# Designing a minibinder for a Pontibacter PH domain-containing protein

The target is a PH domain-containing protein from Pontibacter flavimaris, or possibly one domain of it.

Target sequence: MYLQRNQKQKTGEASAEFLALAEQQQARLTKHELWNDRYAIGLDEGQKKLLYLRKDDVQEQKLFLHLADFKKSTVSSESRDVNGTKVFDLIELRLAPRNPKHAEVRLEFYNKEVSIMLSGEMLLAQKWSSLISASIAEASPAGAASEKVVSA

Starting binder: DLEELKEILEDRLEYFYLFVKSEVDEIFKEGPTREAREEAEELFEKYFKKFMKEMENFLRENGVSEEDIEELKEDFEKAKEEMKKKLFA

Co-folded model of the target and the binder:
């Protein structure tokens, strides 16, 4: 279950370790989340940097991404229909690079091999896809300043 | 509160059952041989153990006492046997 901790902007104590990792990468995370004790994601909206951490049973995977290198974020999932209920095998974000010679980056949000409780990971992935897409749009080199003025 | 957490966990247990049922049905697609039943039972025990660990972590994160956690574990072990009957009958 992912829950809002409080109304008064107390800094998330569970995320202090993740924030320290972000500082090592010279990123100031303006938004971040942890879920299932295995995943963390953080966005520096000012510098358009994304940090992603996935803990597997024996090691950690860390990704540090400059969102200016990407053109699109989409939610992708693999699922089965069991008695009218979707049962998910995988939920992830796919980040398409601007340079088509670079590989697509995949950010896992849910994997049945990691956790068998579904705790709203599709909604979480949709939220982060929107946040990442907004940061990608702001990082666009063409016309971004004019669009910000009109949109803000 | 504890009653709301129990309702959430019951929903998650139903999802777990559907997940495992789908896995077991795949194992049984060419018939429930002795070897397929052994494979399906091992898979069920593996995933149920994972479910129980995740349930305990969820309850601890929500401030549930170890005493209440142990009572809920007993309830879920009973549900485990009912699920096994539905899957392996």
């Amino acid at each position: 279950m992912y829950l809002q901790r409080n109304q008064k902007q107390k800094t998330g104590e569970a995320s202090a370790e993740f924030l320290a990792l972000a500082e090592q990468q010279q990123a100031r995370l303006t938004k971040h989340e942890l879920w299932n004790d295995r995943y963390a994601i953080g966005l520096d909206e000012g510098q358009k940097k994304l940090l992603y951490l996935r803990k597997d049973d024996v090691q950690e995977q860390k990704l540090f991404l400059h969102l200016a290198d990407f053109k699109k974020s989409t939610v992708s999932s693999e699922s089965r229909d069991v008695n009218g209920t979707k049962v998910f095998d995988l939920i992830e974000l796919r980040l398409a690079p601007r340079n088509p010679k670079h590989a697509e980056v995949r950010l896992e949000f849910y994997n049945k091999e990691v956790s068998i409780m579904l705790s709203g990971e599709m909604l979480l992935a949709q939220k982060w896809s929107s946040l990442i897409s907004a940061s990608i749009a702001e990082a666009s080199p063409a016309g971004a300043a004019s669009e910000k003025v009109v949109s803000a | 509160d504890l009653e709301e957490l129990k309702e959430i966990l019951e929903d998650r247990l139903e999802y777990f059952y559907l997940f495992v049922k789908s896995e077991v049905d795949e194992i049984f697609k060419e018939g429930p041989t002795r070897e397929a039943r052994e494979e399906a039972e091992e898979l069920f025990e593996k995933y149920f153990k994972k479910f129980m660990k995740e349930m305990e972590n969820f309850l601890r994160e929500n401030g549930v006492s170890e005493e209440d956690i142990e009572e809920l574990k007993e309830d879920f072990e009973k549900a485990k046997e009912e699920m096994k009957k539905k899957l392996f009958a």

All structures and effects here are a computer model's judgement of the interface, not measurements.

## Variant 1

Q: Binder Arg12 touches target Met117 and hydrogen-bonds to Ser119. Binder Phe19 lies against target Val87, Lys112 and Ile116, and binder Lys50 against Ile116. What follows from swapping Arg12 to Val, Phe19 to Tyr and Lys50 to Ile?

A: Predicted binding is far weaker, so the starting design remains the baseline. The model cannot place the binder reliably, and no single swap can be blamed.

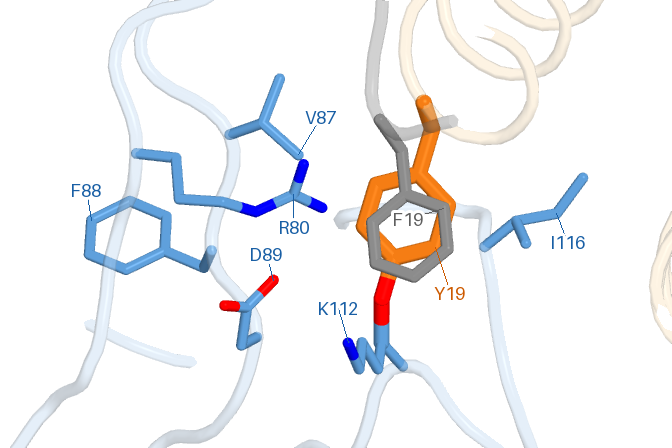
Phe19 to Tyr near target Val87, Lys112 and Ile116, with the old side chain gray, the new one orange and target residues blue. The close-ups each come from a single predicted structure, whose polar contacts are dashed; the discussion ignores those that don't recur across predictions.

## Variant 2

Q: What if Phe19, on helix 1, gives up its ring in the single swap Phe19 to Gln?

A: The variant is predicted to bind about as tightly, and the baseline stays. Gln19 still touches target Val87 and hydrogen-bonds to Tyr110 and the Ile116 backbone, while binder Glu23 loses its salt bridge to target Arg80. The new bonds may offset the losses.

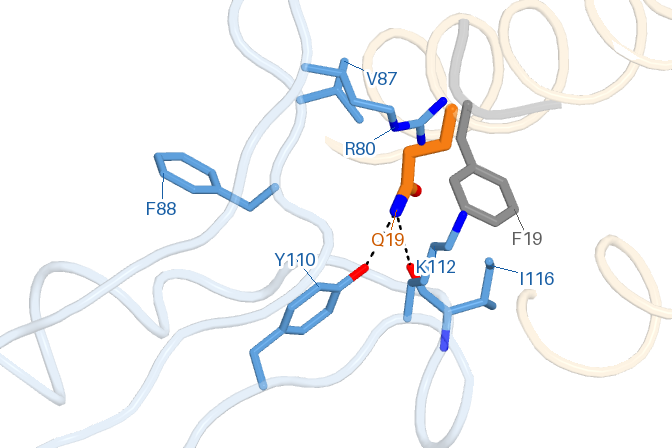
Phe19 to Gln among target Val87, Tyr110, Lys112 and Ile116.

## Variant 3

Q: Binder Leu18, on helix 1, rests against target strand residues Val82 and Thr85. What does Leu18 to Gly do?

A: This variant is predicted to bind far more weakly and is dropped. No dependable pose emerges. Glycine probably leaves the strand surface uncovered and may also loosen the helix.

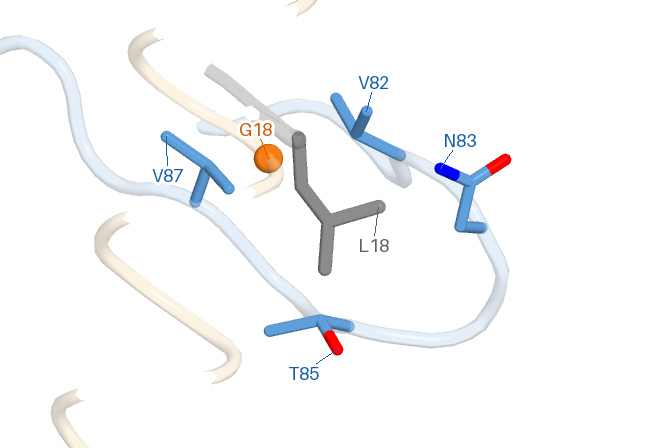
Leu18 to Gly beside target Val82 and Thr85.

## Variant 4

Q: Binder Glu54, on helix 2, lies along target Ser115 and Met117, hydrogen-bonding to Ser115 and the backbone of Ile116 and Met117. How does Glu54 to Leu fare alongside Phe19 to Tyr and Lys50 to Glu, both at positions touching target Ile116?

A: Much weaker binding is predicted, and the baseline holds. The binder's placement is again uncertain. Leucine cannot make Glu54's hydrogen bonds, but Tyr19, shared with variant 1, is also a suspect.

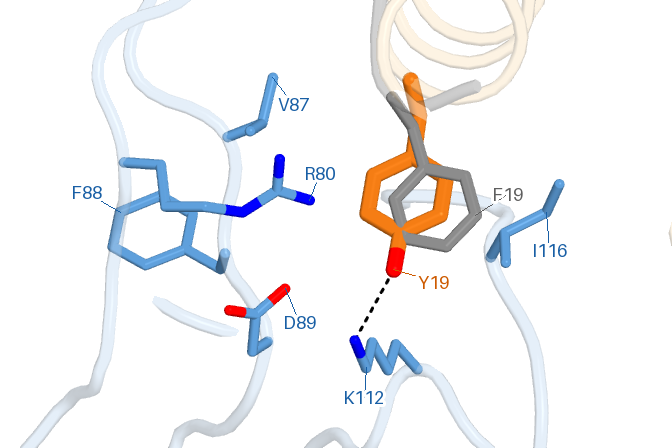
Phe19 to Tyr near target Arg80, Val87, Lys112 and Ile116.

## Variant 5

Q: Binder Phe16 touches target Ile116, Leu18 covers target Val82 and Thr85, and Glu54 holds the target's Ser115 to Met117 loop. What comes of Phe16 to Trp, Leu18 to Ala and Glu54 to Gln?

A: The variant is predicted to bind more weakly and is set aside. Trp16 keeps target Ile116, Ala18 reaches only Thr85, and Gln54 loses both backbone bonds. Binder Ser22 now touches target Val82. Thinner coverage at 18 and the lost bonds could both contribute.

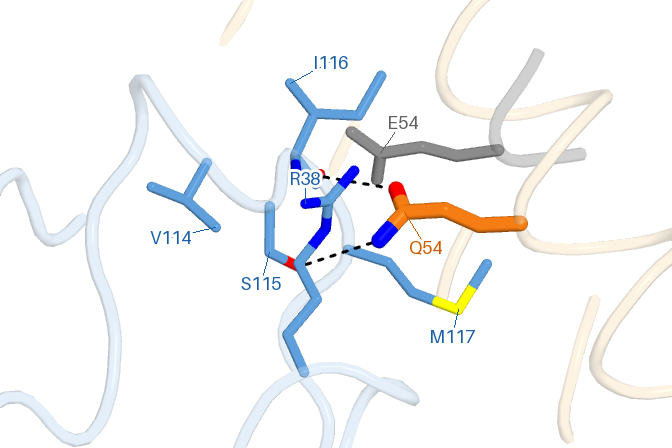
Glu54 to Gln beside target Ser115, Ile116 and Met117.

## Variant 6

Q: Binder Glu61, on helix 2, sits near the like charge of target Asp37. What is the effect of Glu61 to His?

A: Predicted binding hardly moves, so the baseline is unchanged. His61 hydrogen-bonds to target Asp37 and touches Thr11. The repulsion may have cost little to begin with.

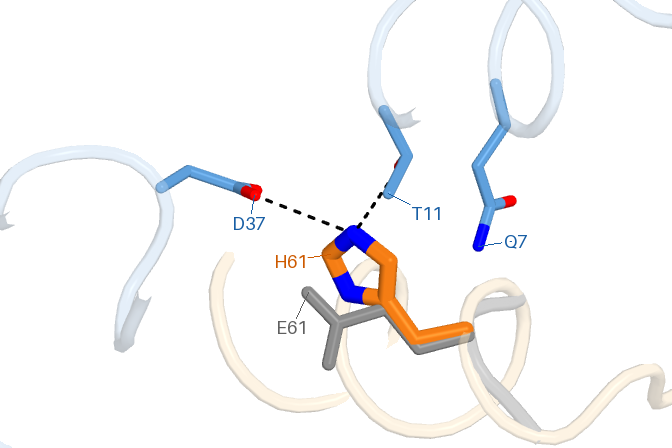
Glu61 to His near target Thr11 and Asp37, with the old binder laid onto the new pose.

## Variant 7

Q: Binder Arg12 and Glu54 both touch target Met117 and hydrogen-bond to its neighbors. What happens with Arg12 to Lys and Glu54 to Gln?

A: The variant is predicted to bind about as well and is not adopted. Lys12 keeps the old contacts and adds a bond to the target's Leu118 backbone. Gln54 retains its bonds to target Ser115 and Ile116, though binder Lys50 leaves Ile116. These conservative swaps seem to preserve enough, suggesting that Gln54 alone does not explain variant 5.

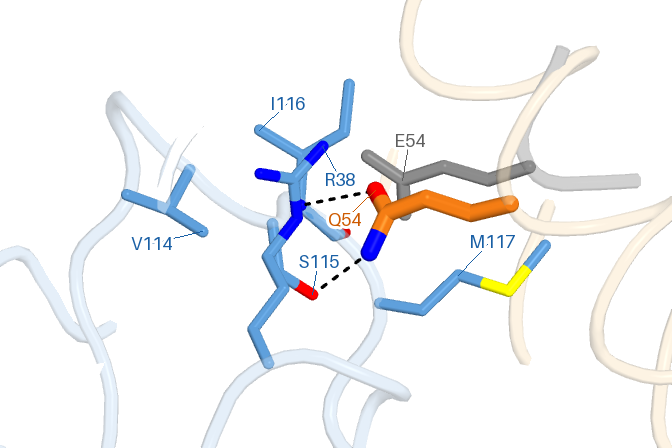
Glu54 to Gln with target Ser115, Ile116 and Met117.

## Variant 8

Q: Binder Leu18 covers target Val82 and Thr85, and Glu54 bonds to the target's Ser115 loop. What about Leu18 to Lys with Glu54 to Ala?

A: Weaker binding is predicted, and the baseline stands. Lys18 keeps both contacts and adds a hydrogen bond to target Thr85, while Ala54 only touches Met117. The lost bonds at 54 are the likelier cause, though a charge beside target Val82 may also cost something.

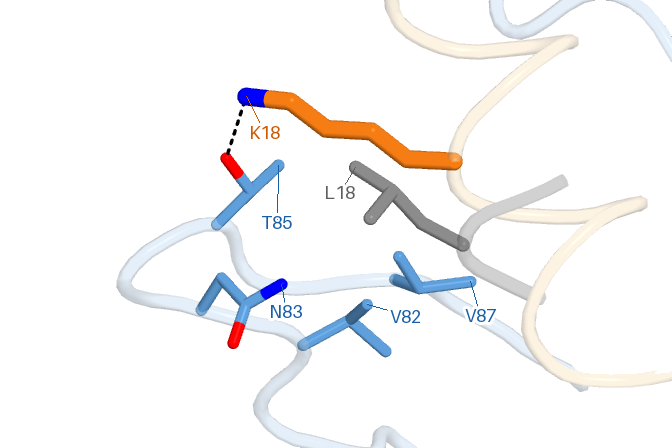
Leu18 to Lys beside target Val82 and Thr85.

## Variant 9

Q: Binder Arg12 meets target Met117 and hydrogen-bonds to Ser119. What does Arg12 to His do alone?

A: This variant is predicted to bind more tightly and becomes the baseline. His12 keeps target Met117 but loses the Ser119 bond, so the contacts do not explain the gain. A compact, mostly neutral ring may suit methionine better than a long, charged chain.

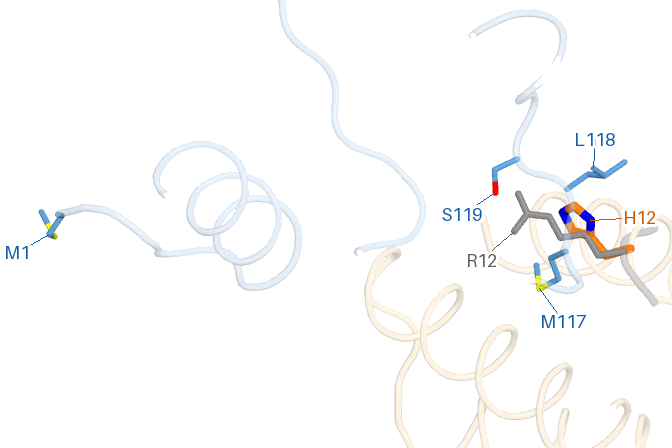
Arg12 to His near target Met117, Leu118 and Ser119.

## Variant 10

Q: Binder Ser22 hydrogen-bonds to target Arg80, while Asn62, on helix 2, has no consistent target contact. What follows from Ser22 to Gly and Asn62 to Tyr?

A: Tighter binding is predicted, and both swaps join His12 in the baseline. Gly22 only grazes target Arg80 and Val82, and Tyr62 makes no lasting contact. Binder Lys21 now reaches target Val82, and binder Met55 and Phe58 reach Met117, although binder Tyr47 loses a bond to target Glu113. The helices may settle more snugly, but neither swap is tested alone.

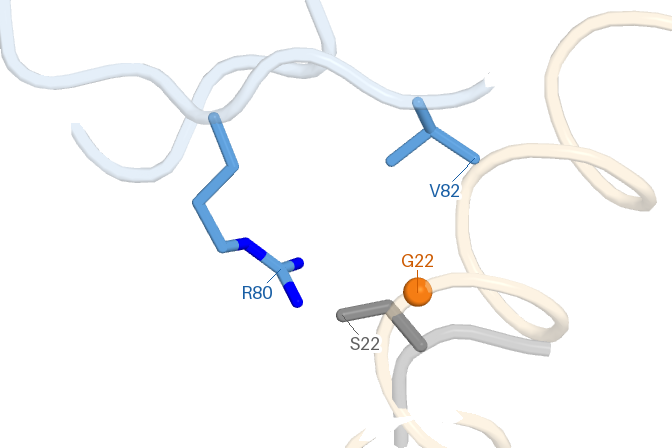
Ser22 to Gly beside target Arg80 and Val82.

## Variant 11

Q: Neither binder Glu30, in a loop, nor Phe76, on helix 3, regularly touches the target. What do Glu30 to Gly and Phe76 to Val do?

A: Predicted binding is much the same, and neither is kept. Binder Met55 loses target Met117, but both new residues stay off the interface, which probably explains the lack of effect.

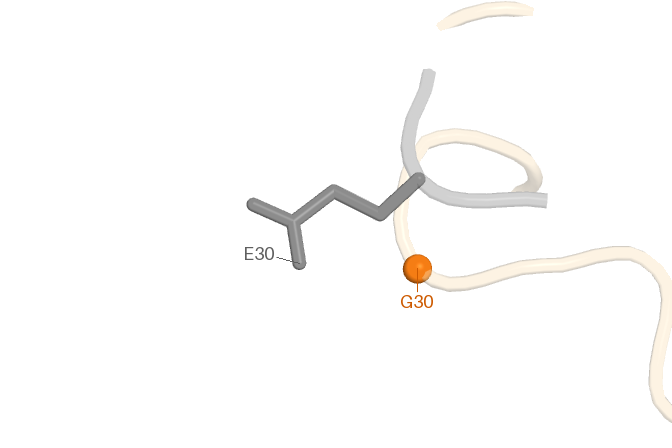
Glu30 to Gly, with no target residue close enough to draw.

## Variant 12

Q: Binder Leu13 has no regular target contact, Leu18 now touches target Val82, Asn83 and Thr85, and Glu61 remains near target Asp37. How do Leu13 to Val, Leu18 to Tyr and Glu61 to Lys fare?

A: The variant is predicted to bind more tightly, and all three swaps enter the baseline. Tyr18 covers the same three target residues, Lys61 forms a salt bridge with Asp37, and Val13 stays off the interface. The broader ring and the opposite charge could each help, but their shares are unknown.

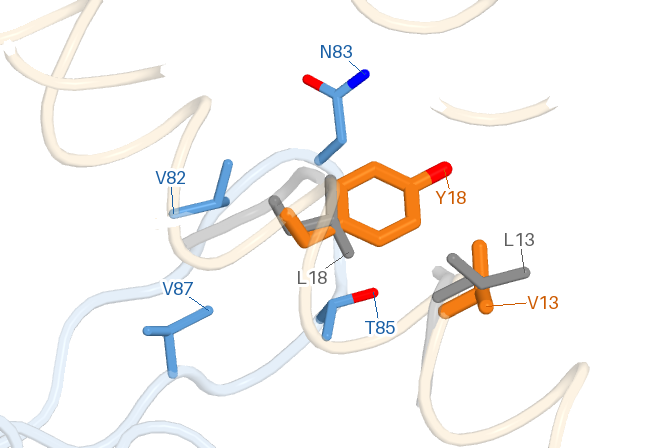
Leu18 to Tyr and Leu13 to Val, with target Val82, Asn83 and Thr85.

## Variant 13

Q: Binder Met55 touches target Met117, whereas binder Asp25 and Leu43 have no stable contacts there or elsewhere on the target. What results from Asp25 to Arg, Leu43 to Val and Met55 to Val?

A: No real change in binding is predicted, so the baseline stays. Arg25 bonds to the target's Asp81 backbone, and binder Lys21 to target Asn83. Val55 only brushes target Met117, and binder Phe58 loses it. Gains and losses may cancel.

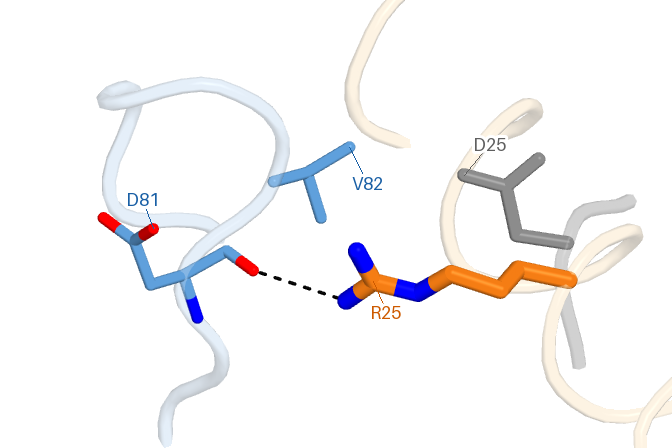
Asp25 to Arg near target Asp81 and Val82.

## Variant 14

Q: Binder Tyr15 lies against target Val87 and Leu118 and hydrogen-bonds to the Phe88 backbone. Tyr18 covers target Val82, Asn83 and Thr85, and Phe76 is off the interface. What do Tyr15 to Asn, Tyr18 to Leu and Phe76 to Val bring?

A: This variant is predicted to bind far more weakly and is discarded. Asn15 holds no lasting target contact, and Leu18 misses target Asn83. Since Leu18 served in earlier baselines and Val76 was tolerated in variant 11, losing Tyr15 is probably the main cause.

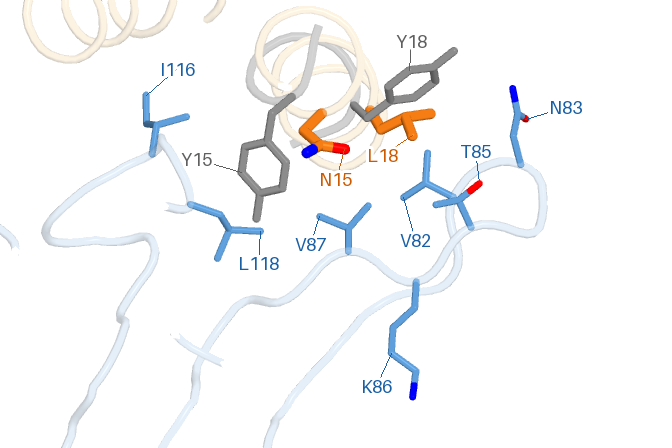
Tyr18 to Leu and Tyr15 to Asn, with target Val82, Thr85, Val87 and Leu118.

## Variant 15

Q: Binder Ile8 has no consistent target contact, and Tyr15 offers the target both a ring and a hydroxyl. What happens with Ile8 to Val and Tyr15 to Phe?

A: Far weaker binding is predicted, and the baseline remains. Phe15 touches target Val87, Ile116 and Leu118 but makes no bond to Phe88. Binder Tyr18 also loses target Asn83, and binder Gly22 loses a backbone bond to target Arg80. The hydroxyl probably anchors helix 1 to the strand, though Val8 cannot be ruled out.

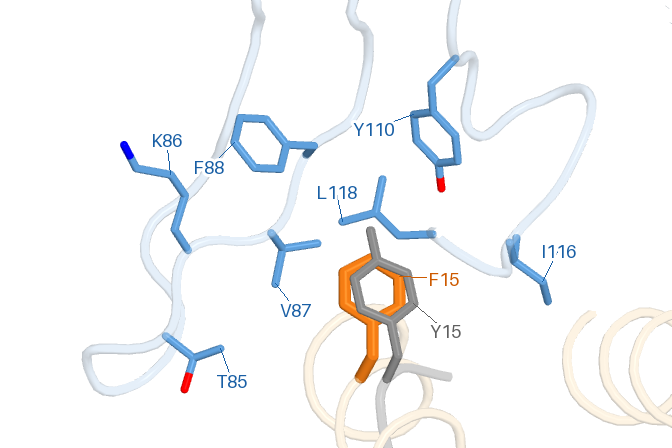
Tyr15 to Phe among target Val87, Phe88, Ile116 and Leu118.

## Variant 16

Q: Binder Ala89, at the chain's end, makes no regular target contact. What does Ala89 to Gly do?

A: The variant is predicted to bind about as tightly and is not kept. Gly89 also stays clear of the target, so it presumably has little to influence.

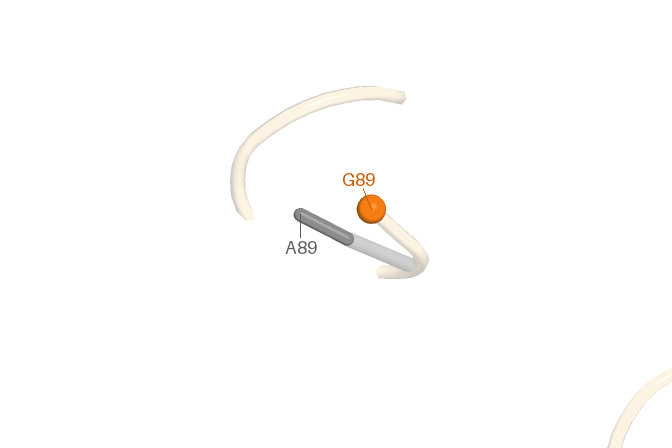
Ala89 to Gly, with no target residue near enough to show.

## What the target wants

The best design is variant 12, carrying Arg12 to His, Leu13 to Val, Leu18 to Tyr, Ser22 to Gly, Glu61 to Lys and Asn62 to Tyr. It is predicted to bind far more tightly than the start, with a confidently modelled interface.

Final binder: DLEELKEILEDHVEYFYYFVKGEVDEIFKEGPTREAREEAEELFEKYFKKFMKEMENFLRKYGVSEEDIEELKEDFEKAKEEMKKKLFA

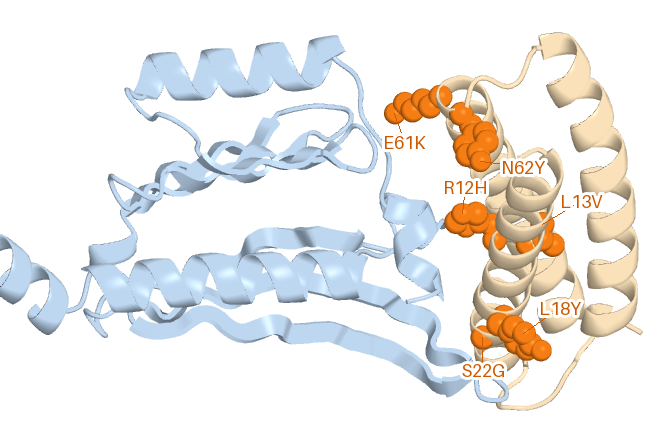
The final complex, with the target pale blue, the binder pale orange and side chains that differ from the start as orange spheres.

Along the target's strands, the predictions favor tyrosine at binder position 15, with its ring on target Val87 and Leu118 and its hydroxyl bonded to the Phe88 backbone. Binder position 18 does best with a large, uncharged side chain over target Val82 and Thr85, and 19 accepts phenylalanine or glutamine. Near target Arg80, the best design has glycine at 22 and a salt bridge from Glu23.

At the target's Ser115 to Met117 loop, the predictions favor a hydrogen-bonding glutamate or glutamine at binder position 54 and histidine at 12, with binder Phe16, Tyr47 and Phe51 surrounding target Ile116 and Met117. Lysine at 61 complements target Asp37, though its own benefit is unproven.

The predictions argue against shrinking binder position 18 and, from combined swaps only, against removing Tyr15's hydroxyl, making 54 nonpolar or placing tyrosine at 19.